# Tuning a nanobody against a YopX domain protein

A serine with its backbone open to hydrogen bonding marked the chosen site on this bacterial YopX domain-containing protein. It lay on a strand, between a tyrosine and acidic residues on one side and largely hydrophobic helices on the other. All structures and binding outcomes described here were predicted by computation, and none was measured at the bench.

Target sequence: MEKIIKHSGEKFKIRHYFDADVKKSIVDPDTGEIYERRLGDIEGIEIYSSTGELLGSFDYVDFENNKLIKKVIGQIY

Starting nanobody: EVQLVESGGGLVQTGDSLRLSCAASGSPISLFTTAWFRQAPGKQRELVARVGVLDTTQYADFAKVRFTISRDTAKQTVYLQMSSLRPEDTAVYYCAVWKYRRYYWGQGTQVTVSS

Modelled complex:
Amino acid sequence: MEKIIKHSGEKFKIRHYFDADVKKSIVDPDTGEIYERRLGDIEGIEIYSSTGELLGSFDYVDFENNKLIKKVIGQIY
Amino acid sequence: EVQLVESGGGLVQTGDSLRLSCAASGSPISLFTTAWFRQAPGKQRELVARVGVLDTTQYADFAKVRFTISRDTAKQTVYLQMSSLRPEDTAVYYCAVWKYRRYYWGQGTQVTVSS
């Protein structure tokens, strides 16, 4: 899920991700058996410039809190 | 390309204090969640503490009273102040940065607490 936030005349793209109950297949190096490890929920935001450069990344941030996100964007410059 | 270098580990006695440092390059740490993890022999790597958006912090239960995470953005350094150390705190301590939906790790620094 993405949105655009303007700050000081520039546009920033905020990408929110939430992936519930993430699992990763792991190969046992001794036996070759494949088993599944639960990683749990993966959530956060990424902040991109208008040209697509990753400027920041945080886990567990309220995507709907524009006041907080704008304050973070203000730290970039 | 983020790079993380831990330092400050060593052999200490029960009850001692120790401050770990993590020098970061490649990404401004004020704009990325950063953390300390630890891994004891035969155990999975576990979160010790993290500092996230606008200097918010979170601690594992075992660390809440005895450990403090902080960072100095001018020096691009993340710290872990550990006090009242116990033998069960013996582990390799890793600095980490959250980027592209995963943690990127340093090489780790060994902390050994003797009884």

Numbering runs sequentially along each chain rather than following an antibody scheme. In the starting model, the nanobody's CDR1 paired with that serine, target S57, while CDR2 reached the helices and CDR3 lay against target Y17. Each design mutated the baseline, the best nanobody so far, and was compared with it.

## Design 1: F32L

F32, in CDR1, lay against target L55, G56 and S57. The leucine variant scored far below the baseline and gave no reliable pose. Glycine leaves a flat stretch of strand exposed, which a ring probably covered better than a branched side chain could.

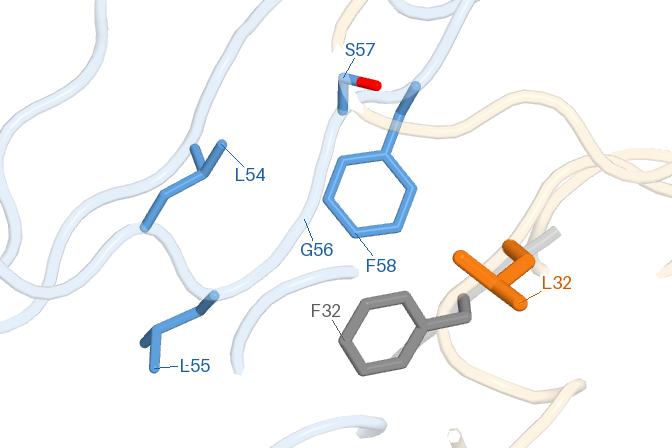
F32L near target L55, G56 and S57, with the old side chain gray, the new one orange and target residues blue. In every panel, a dashed line is a polar contact in that particular model; the text follows the consensus of the predictions, so the two can differ.

## Design 2: Y100H

Y100, in CDR3, rested on the target's L54. Predicted affinity fell sharply with histidine, and the complex could not be modelled with confidence. Histidine is smaller and more polar, but such a modest contact did not explain so large a loss.

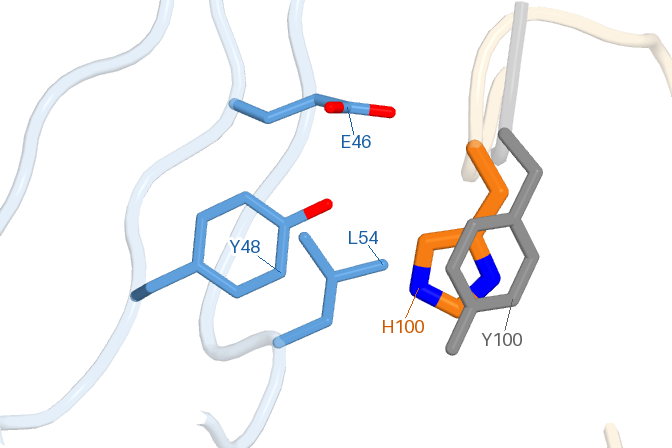
Y100H, overlaid on the baseline pose, near target E46, Y48 and L54.

## Design 3: S30N + T33V + R101L

In CDR1, S30 grazed target F58 and Q75, while T33 paired with the S57 backbone, touched F58 and hydrogen-bonded to D59. R101, in CDR3, lay on target Y17 and formed a salt bridge with D19.

The design underperformed in silico and docked differently. N30 now met target K24 and S25, V33 only brushed S57 and D59, and L101 sat on Y60 and V61. Replacing a hydroxyl and a positive charge with hydrocarbon may have released the original pose.

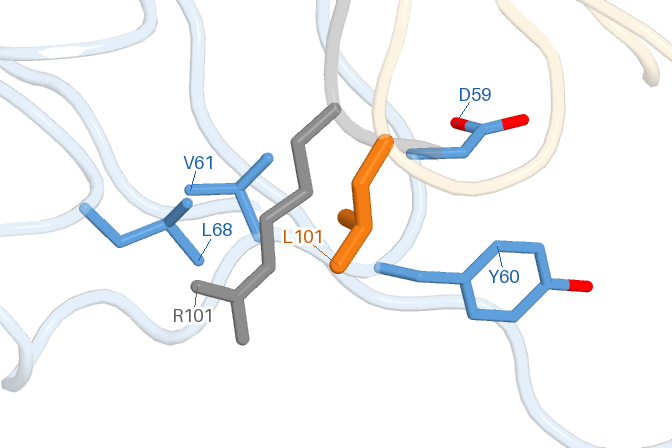
R101L near target D59, Y60, V61 and L68, with the old binder overlaid on the new pose.

## Design 4: T56E + Q58E + Y100F

T56 and Q58, in CDR2, had no lasting contact with the target, and Y100 touched target L54. This combination scored far below the baseline, with no dependable pose. Added negative charge may have suited the acidic site poorly, but its effect could not be separated from the loss of the tyrosine hydroxyl.

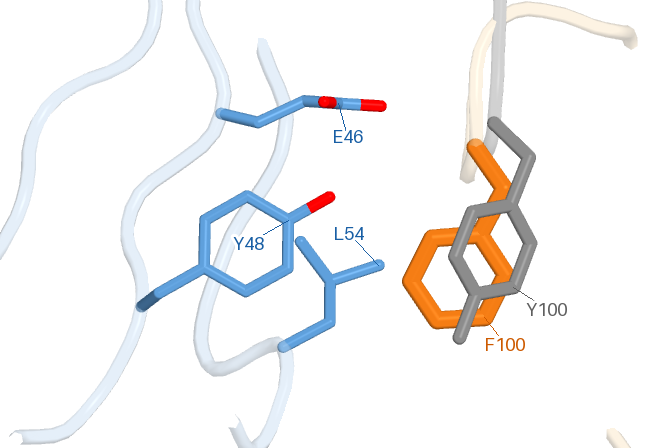
Y100F, overlaid on the baseline pose, near target E46, Y48 and L54.

## Design 5: S30R + R50L + L54V

S30 lay at the rim of the interface. In CDR2, R50 formed a salt bridge with target D59, and the nanobody's L54 leaned on helical K71 and V72. Predicted affinity dropped steeply, and no convincing complex emerged. Losing the charge pair, shortening the helix contact or adding a bulky arginine could each have contributed.

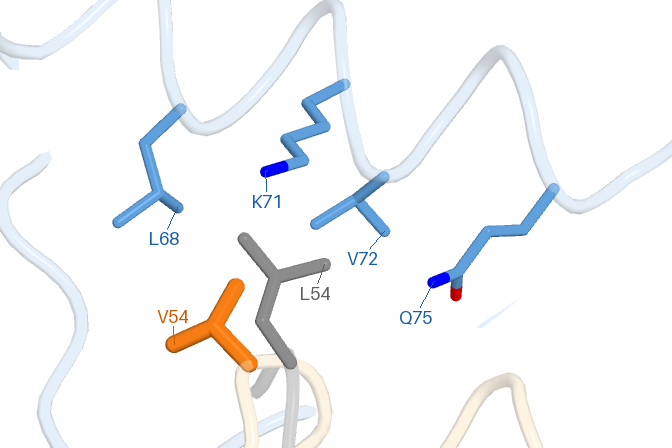
L54V, overlaid on the baseline pose, near target L68, K71, V72 and Q75.

## Design 6: F32H + T33E

F32 covered the target strand from L55 to S57, and T33 bonded to S57 and D59. The pair underperformed badly in silico, leaving the pose uncertain. Glutamate would have put a negative charge beside target D59, and histidine offered the strand a smaller, more polar ring.

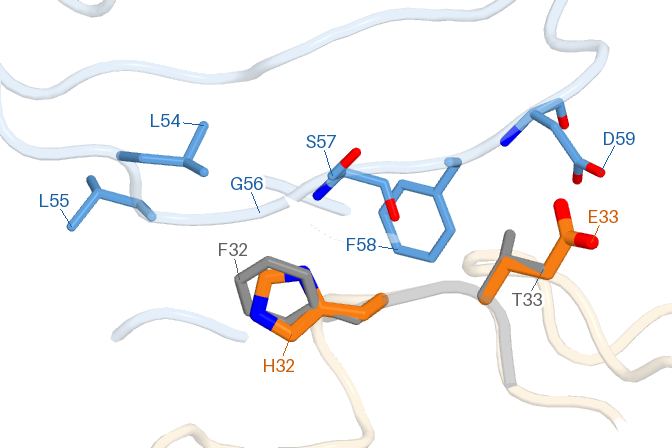
F32H + T33E, overlaid on the baseline pose, along target residues L54 to D59.

## Design 7: V53L + K99V + Y100K

V53, in CDR2, sat among target F58, V61 and L68. K99 and Y100, in CDR3, both touched target L54. This design scored above the baseline and replaced it.

L53 kept valine's partners and also reached target V72, while V99 and K100 made only glancing contacts. The nanobody's P28 settled onto target I76, and W98 stopped packing against Y17 but kept its hydrogen bond there. Fuller occupation of the hydrophobic pocket was a plausible cause, though the mutations were not tested singly.

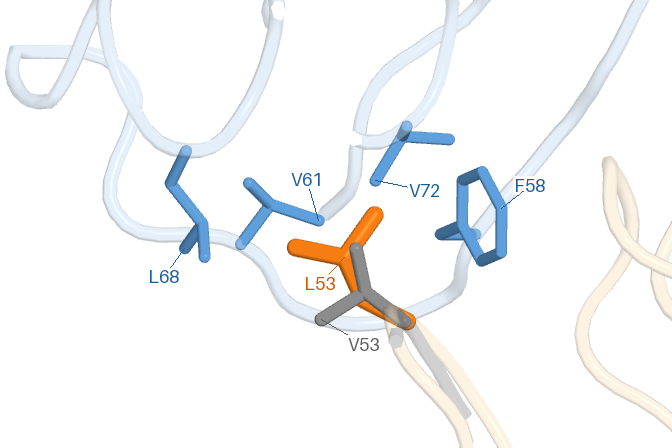
V53L among target F58, V61, L68 and V72.

## Design 8: L31A + F32E

L31, in CDR1, touched target L55, I76 and Y77 and paired with the S57 backbone, while F32 lay along the strand. Predicted affinity fell a long way, and no trustworthy pose remained. Alanine could still offer its backbone, so the likelier problems were lost hydrophobic bulk and a carboxylate in place of the ring.

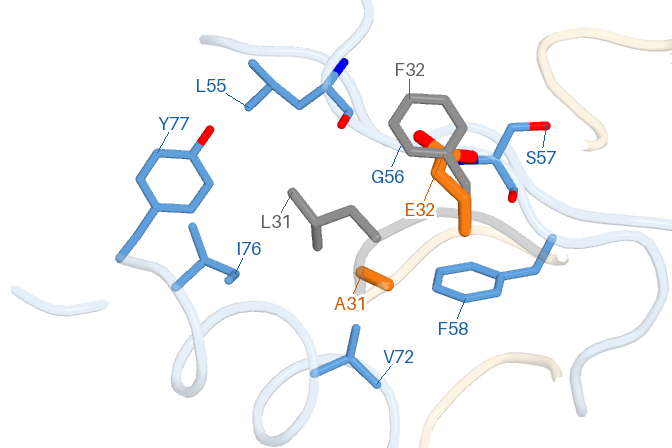
L31A + F32E, overlaid on the baseline pose, near target L55, G56, S57, I76 and Y77.

## Design 9: L53V + K100G

L53 contacted target F58, V61, L68 and V72, whereas K100 only skimmed E46 and S57. The result scored far below the baseline. In a shifted pose, V53 retained just F58 and V61, and the G100 backbone bonded to S57. Valine had lost touch with the helix, and glycine may also have loosened CDR3.

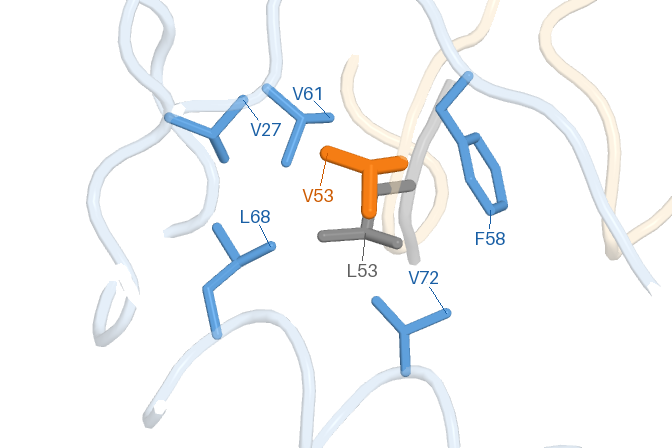
L53V near target F58, V61, L68 and V72, with the old binder overlaid on the new pose.

## Design 10: L53V + W98F

L53 occupied the same pocket. W98, in CDR3, hydrogen-bonded to target Y17, packed against I42, S57, F58 and D59, and bonded to S57 through its backbone. The design underperformed the baseline in silico.

V53 no longer reached target V72, and P28 left I76. F98 packed on Y17, F58 and D59 and kept the backbone bond, but lost I42 and the hydrogen bond to Y17. Phenylalanine lacks the indole NH, so it was probably only a partial substitute.

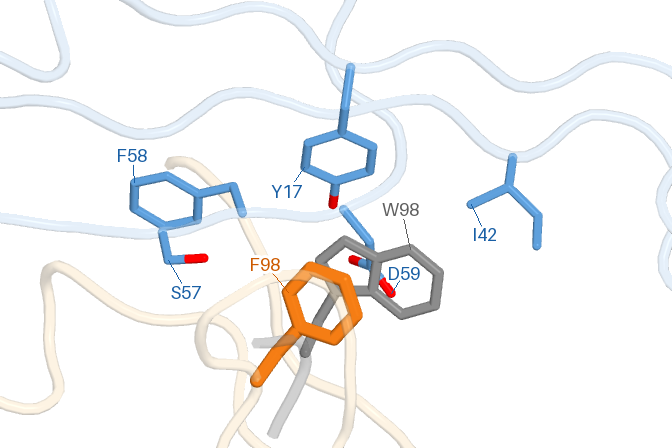
W98F among target Y17, I42, S57, F58 and D59.

## Design 11: L53M

L53 bridged the target's F58 and V61 to its helical L68 and V72. With methionine, predicted affinity rose, and this became the baseline.

M53 kept F58, L68 and V72 and exchanged V61 for I45. The nanobody's L54 gained target Q75, while W98 lost its packing against S57. As the only mutation, methionine earned the credit, probably because its long, flexible side chain fitted further into the pocket.

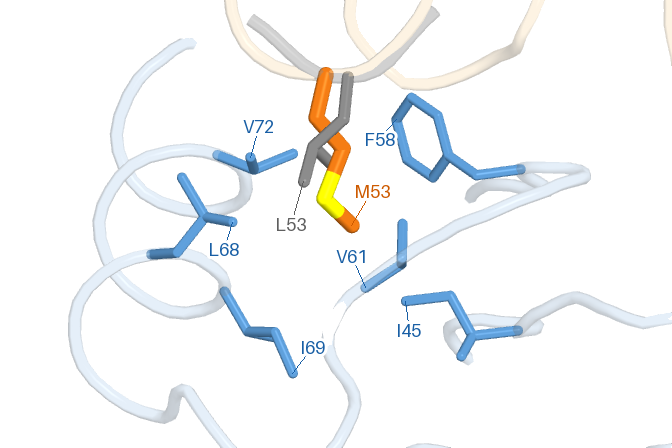
L53M among target I45, F58, V61, L68 and V72.

## Design 12: P28T + M53V

P28, in CDR1, rested on target I76, and M53 reached I45, F58, L68 and V72. This pair scored far below the baseline and could not be placed reliably. Valine likely underfilled the pocket, and removing proline may have made CDR1 less rigid.

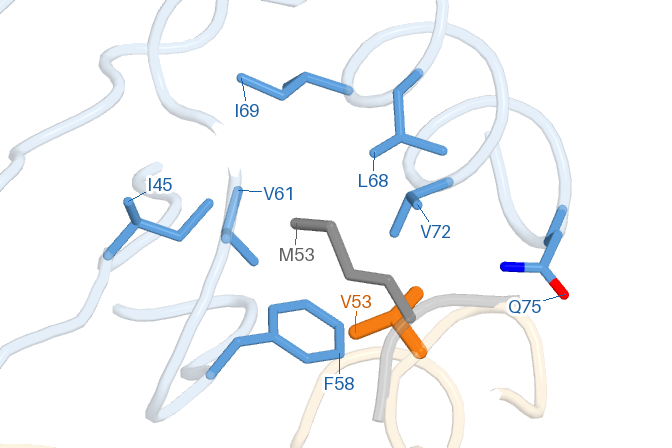
M53V, overlaid on the baseline pose, near target I45, F58, L68 and V72.

## Design 13: W98K

W98 hydrogen-bonded to target Y17 and S57 and lay against I42, F58 and D59. Lysine underperformed by a wide margin in silico and yielded no credible pose. Despite the acidic residues nearby, a thin, charged chain apparently could not replace the broad indole surface.

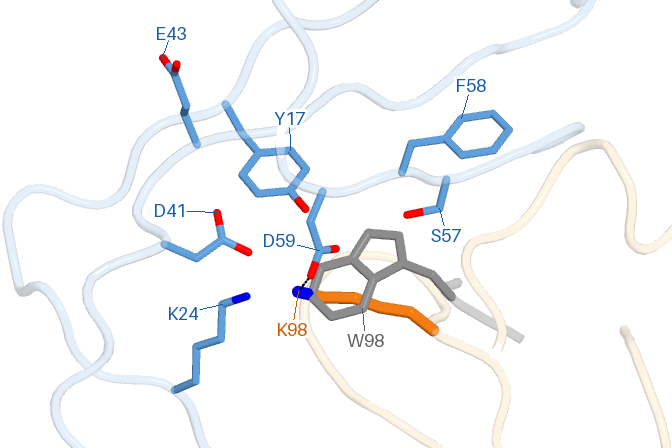
W98K near target Y17, E43, S57, F58 and D59.

## Design 14: F32Y + R50K

F32 lay on target L55, G56 and S57, and R50 packed against D59 and formed a salt bridge with it. The design outperformed the baseline in silico and was carried forward.

Y32 preserved the ring's contacts and added a hydrogen bond to the backbone of target L55, while K50 maintained the salt bridge. The new bond was an appealing explanation, but lysine may have contributed too.

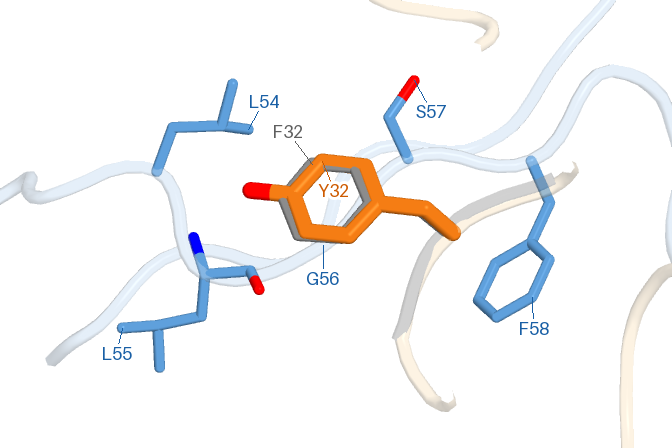
F32Y beside target L55, G56 and S57.

## Design 15: Y32N + M53V + W98H

Y32 covered the target strand and bonded to L55. M53 now touched F58, V61, L68 and V72, and W98 spanned Y17, I42 and S57 through D59. Predicted affinity fell heavily, with no well-defined pose. Every mutation shrank a side chain, so the loss probably reflected reduced packing across the site.

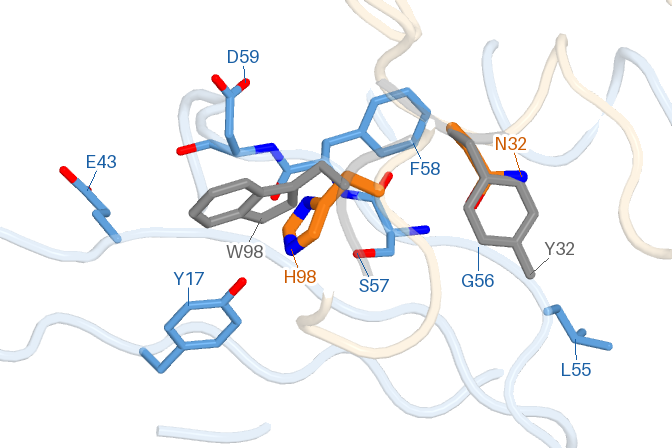
Y32N + W98H, overlaid on the baseline pose, near target Y17 and the stretch from L55 to D59.

## Design 16: T33F + K50L + L54E

T33 bonded to target S57 and D59, K50 paired with D59, and the nanobody's L54 lay across L68, K71, V72 and Q75. The variant scored far below the baseline, and its placement was unreliable. Target D59 would have lost polar partners to hydrophobic ones, while glutamate put a charge against largely nonpolar helix surface.

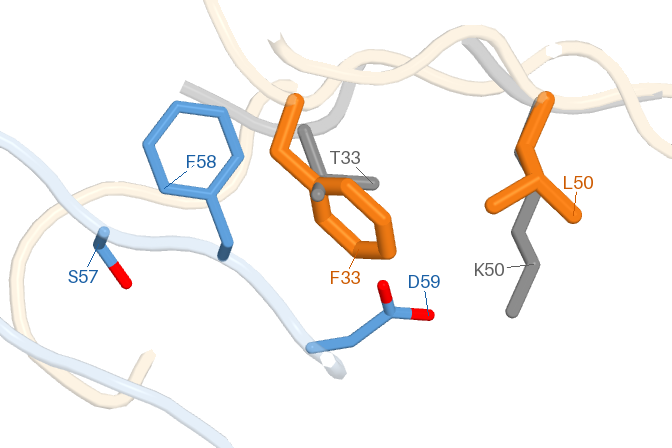
T33F + K50L, overlaid on the baseline pose, near target S57, F58 and D59.

## The best design

Design 14 was best overall, scoring far above the starting nanobody with a confidently modelled interface. It differed from the start by F32Y + R50K + V53M + K99V + Y100K.

Final nanobody: EVQLVESGGGLVQTGDSLRLSCAASGSPISLYTTAWFRQAPGKQRELVAKVGMLDTTQYADFAKVRFTISRDTAKQTVYLQMSSLRPEDTAVYYCAVWVKRRYYWGQGTQVTVSS

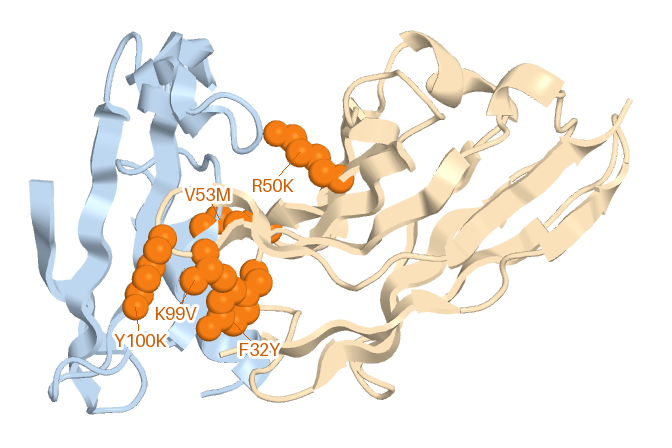
The final complex, with the target pale blue, the nanobody pale orange and side chains that differ from the start as orange spheres.

## What this target wants

The predictions favored CDR1 backbone pairing with target S57, with leucine at nanobody position 31 and a large flat ring, tyrosine in the best design, at 32. They favored tryptophan at 98, against target Y17 and I42, and a long hydrophobic residue, preferably methionine, at 53 in the pocket around target F58, L68 and V72.

Threonine at 33 and lysine or arginine at 50 complemented target D59, arginine at 101 paired with D19, and leucine at 54 covered the helix. These preferences were less certain, since those positions were only mutated alongside others.

The predictions argued against shrinking positions 32, 53 or 98, stripping D59 of its polar partners, and placing acidic side chains against the target's strand or hydrophobic helix face.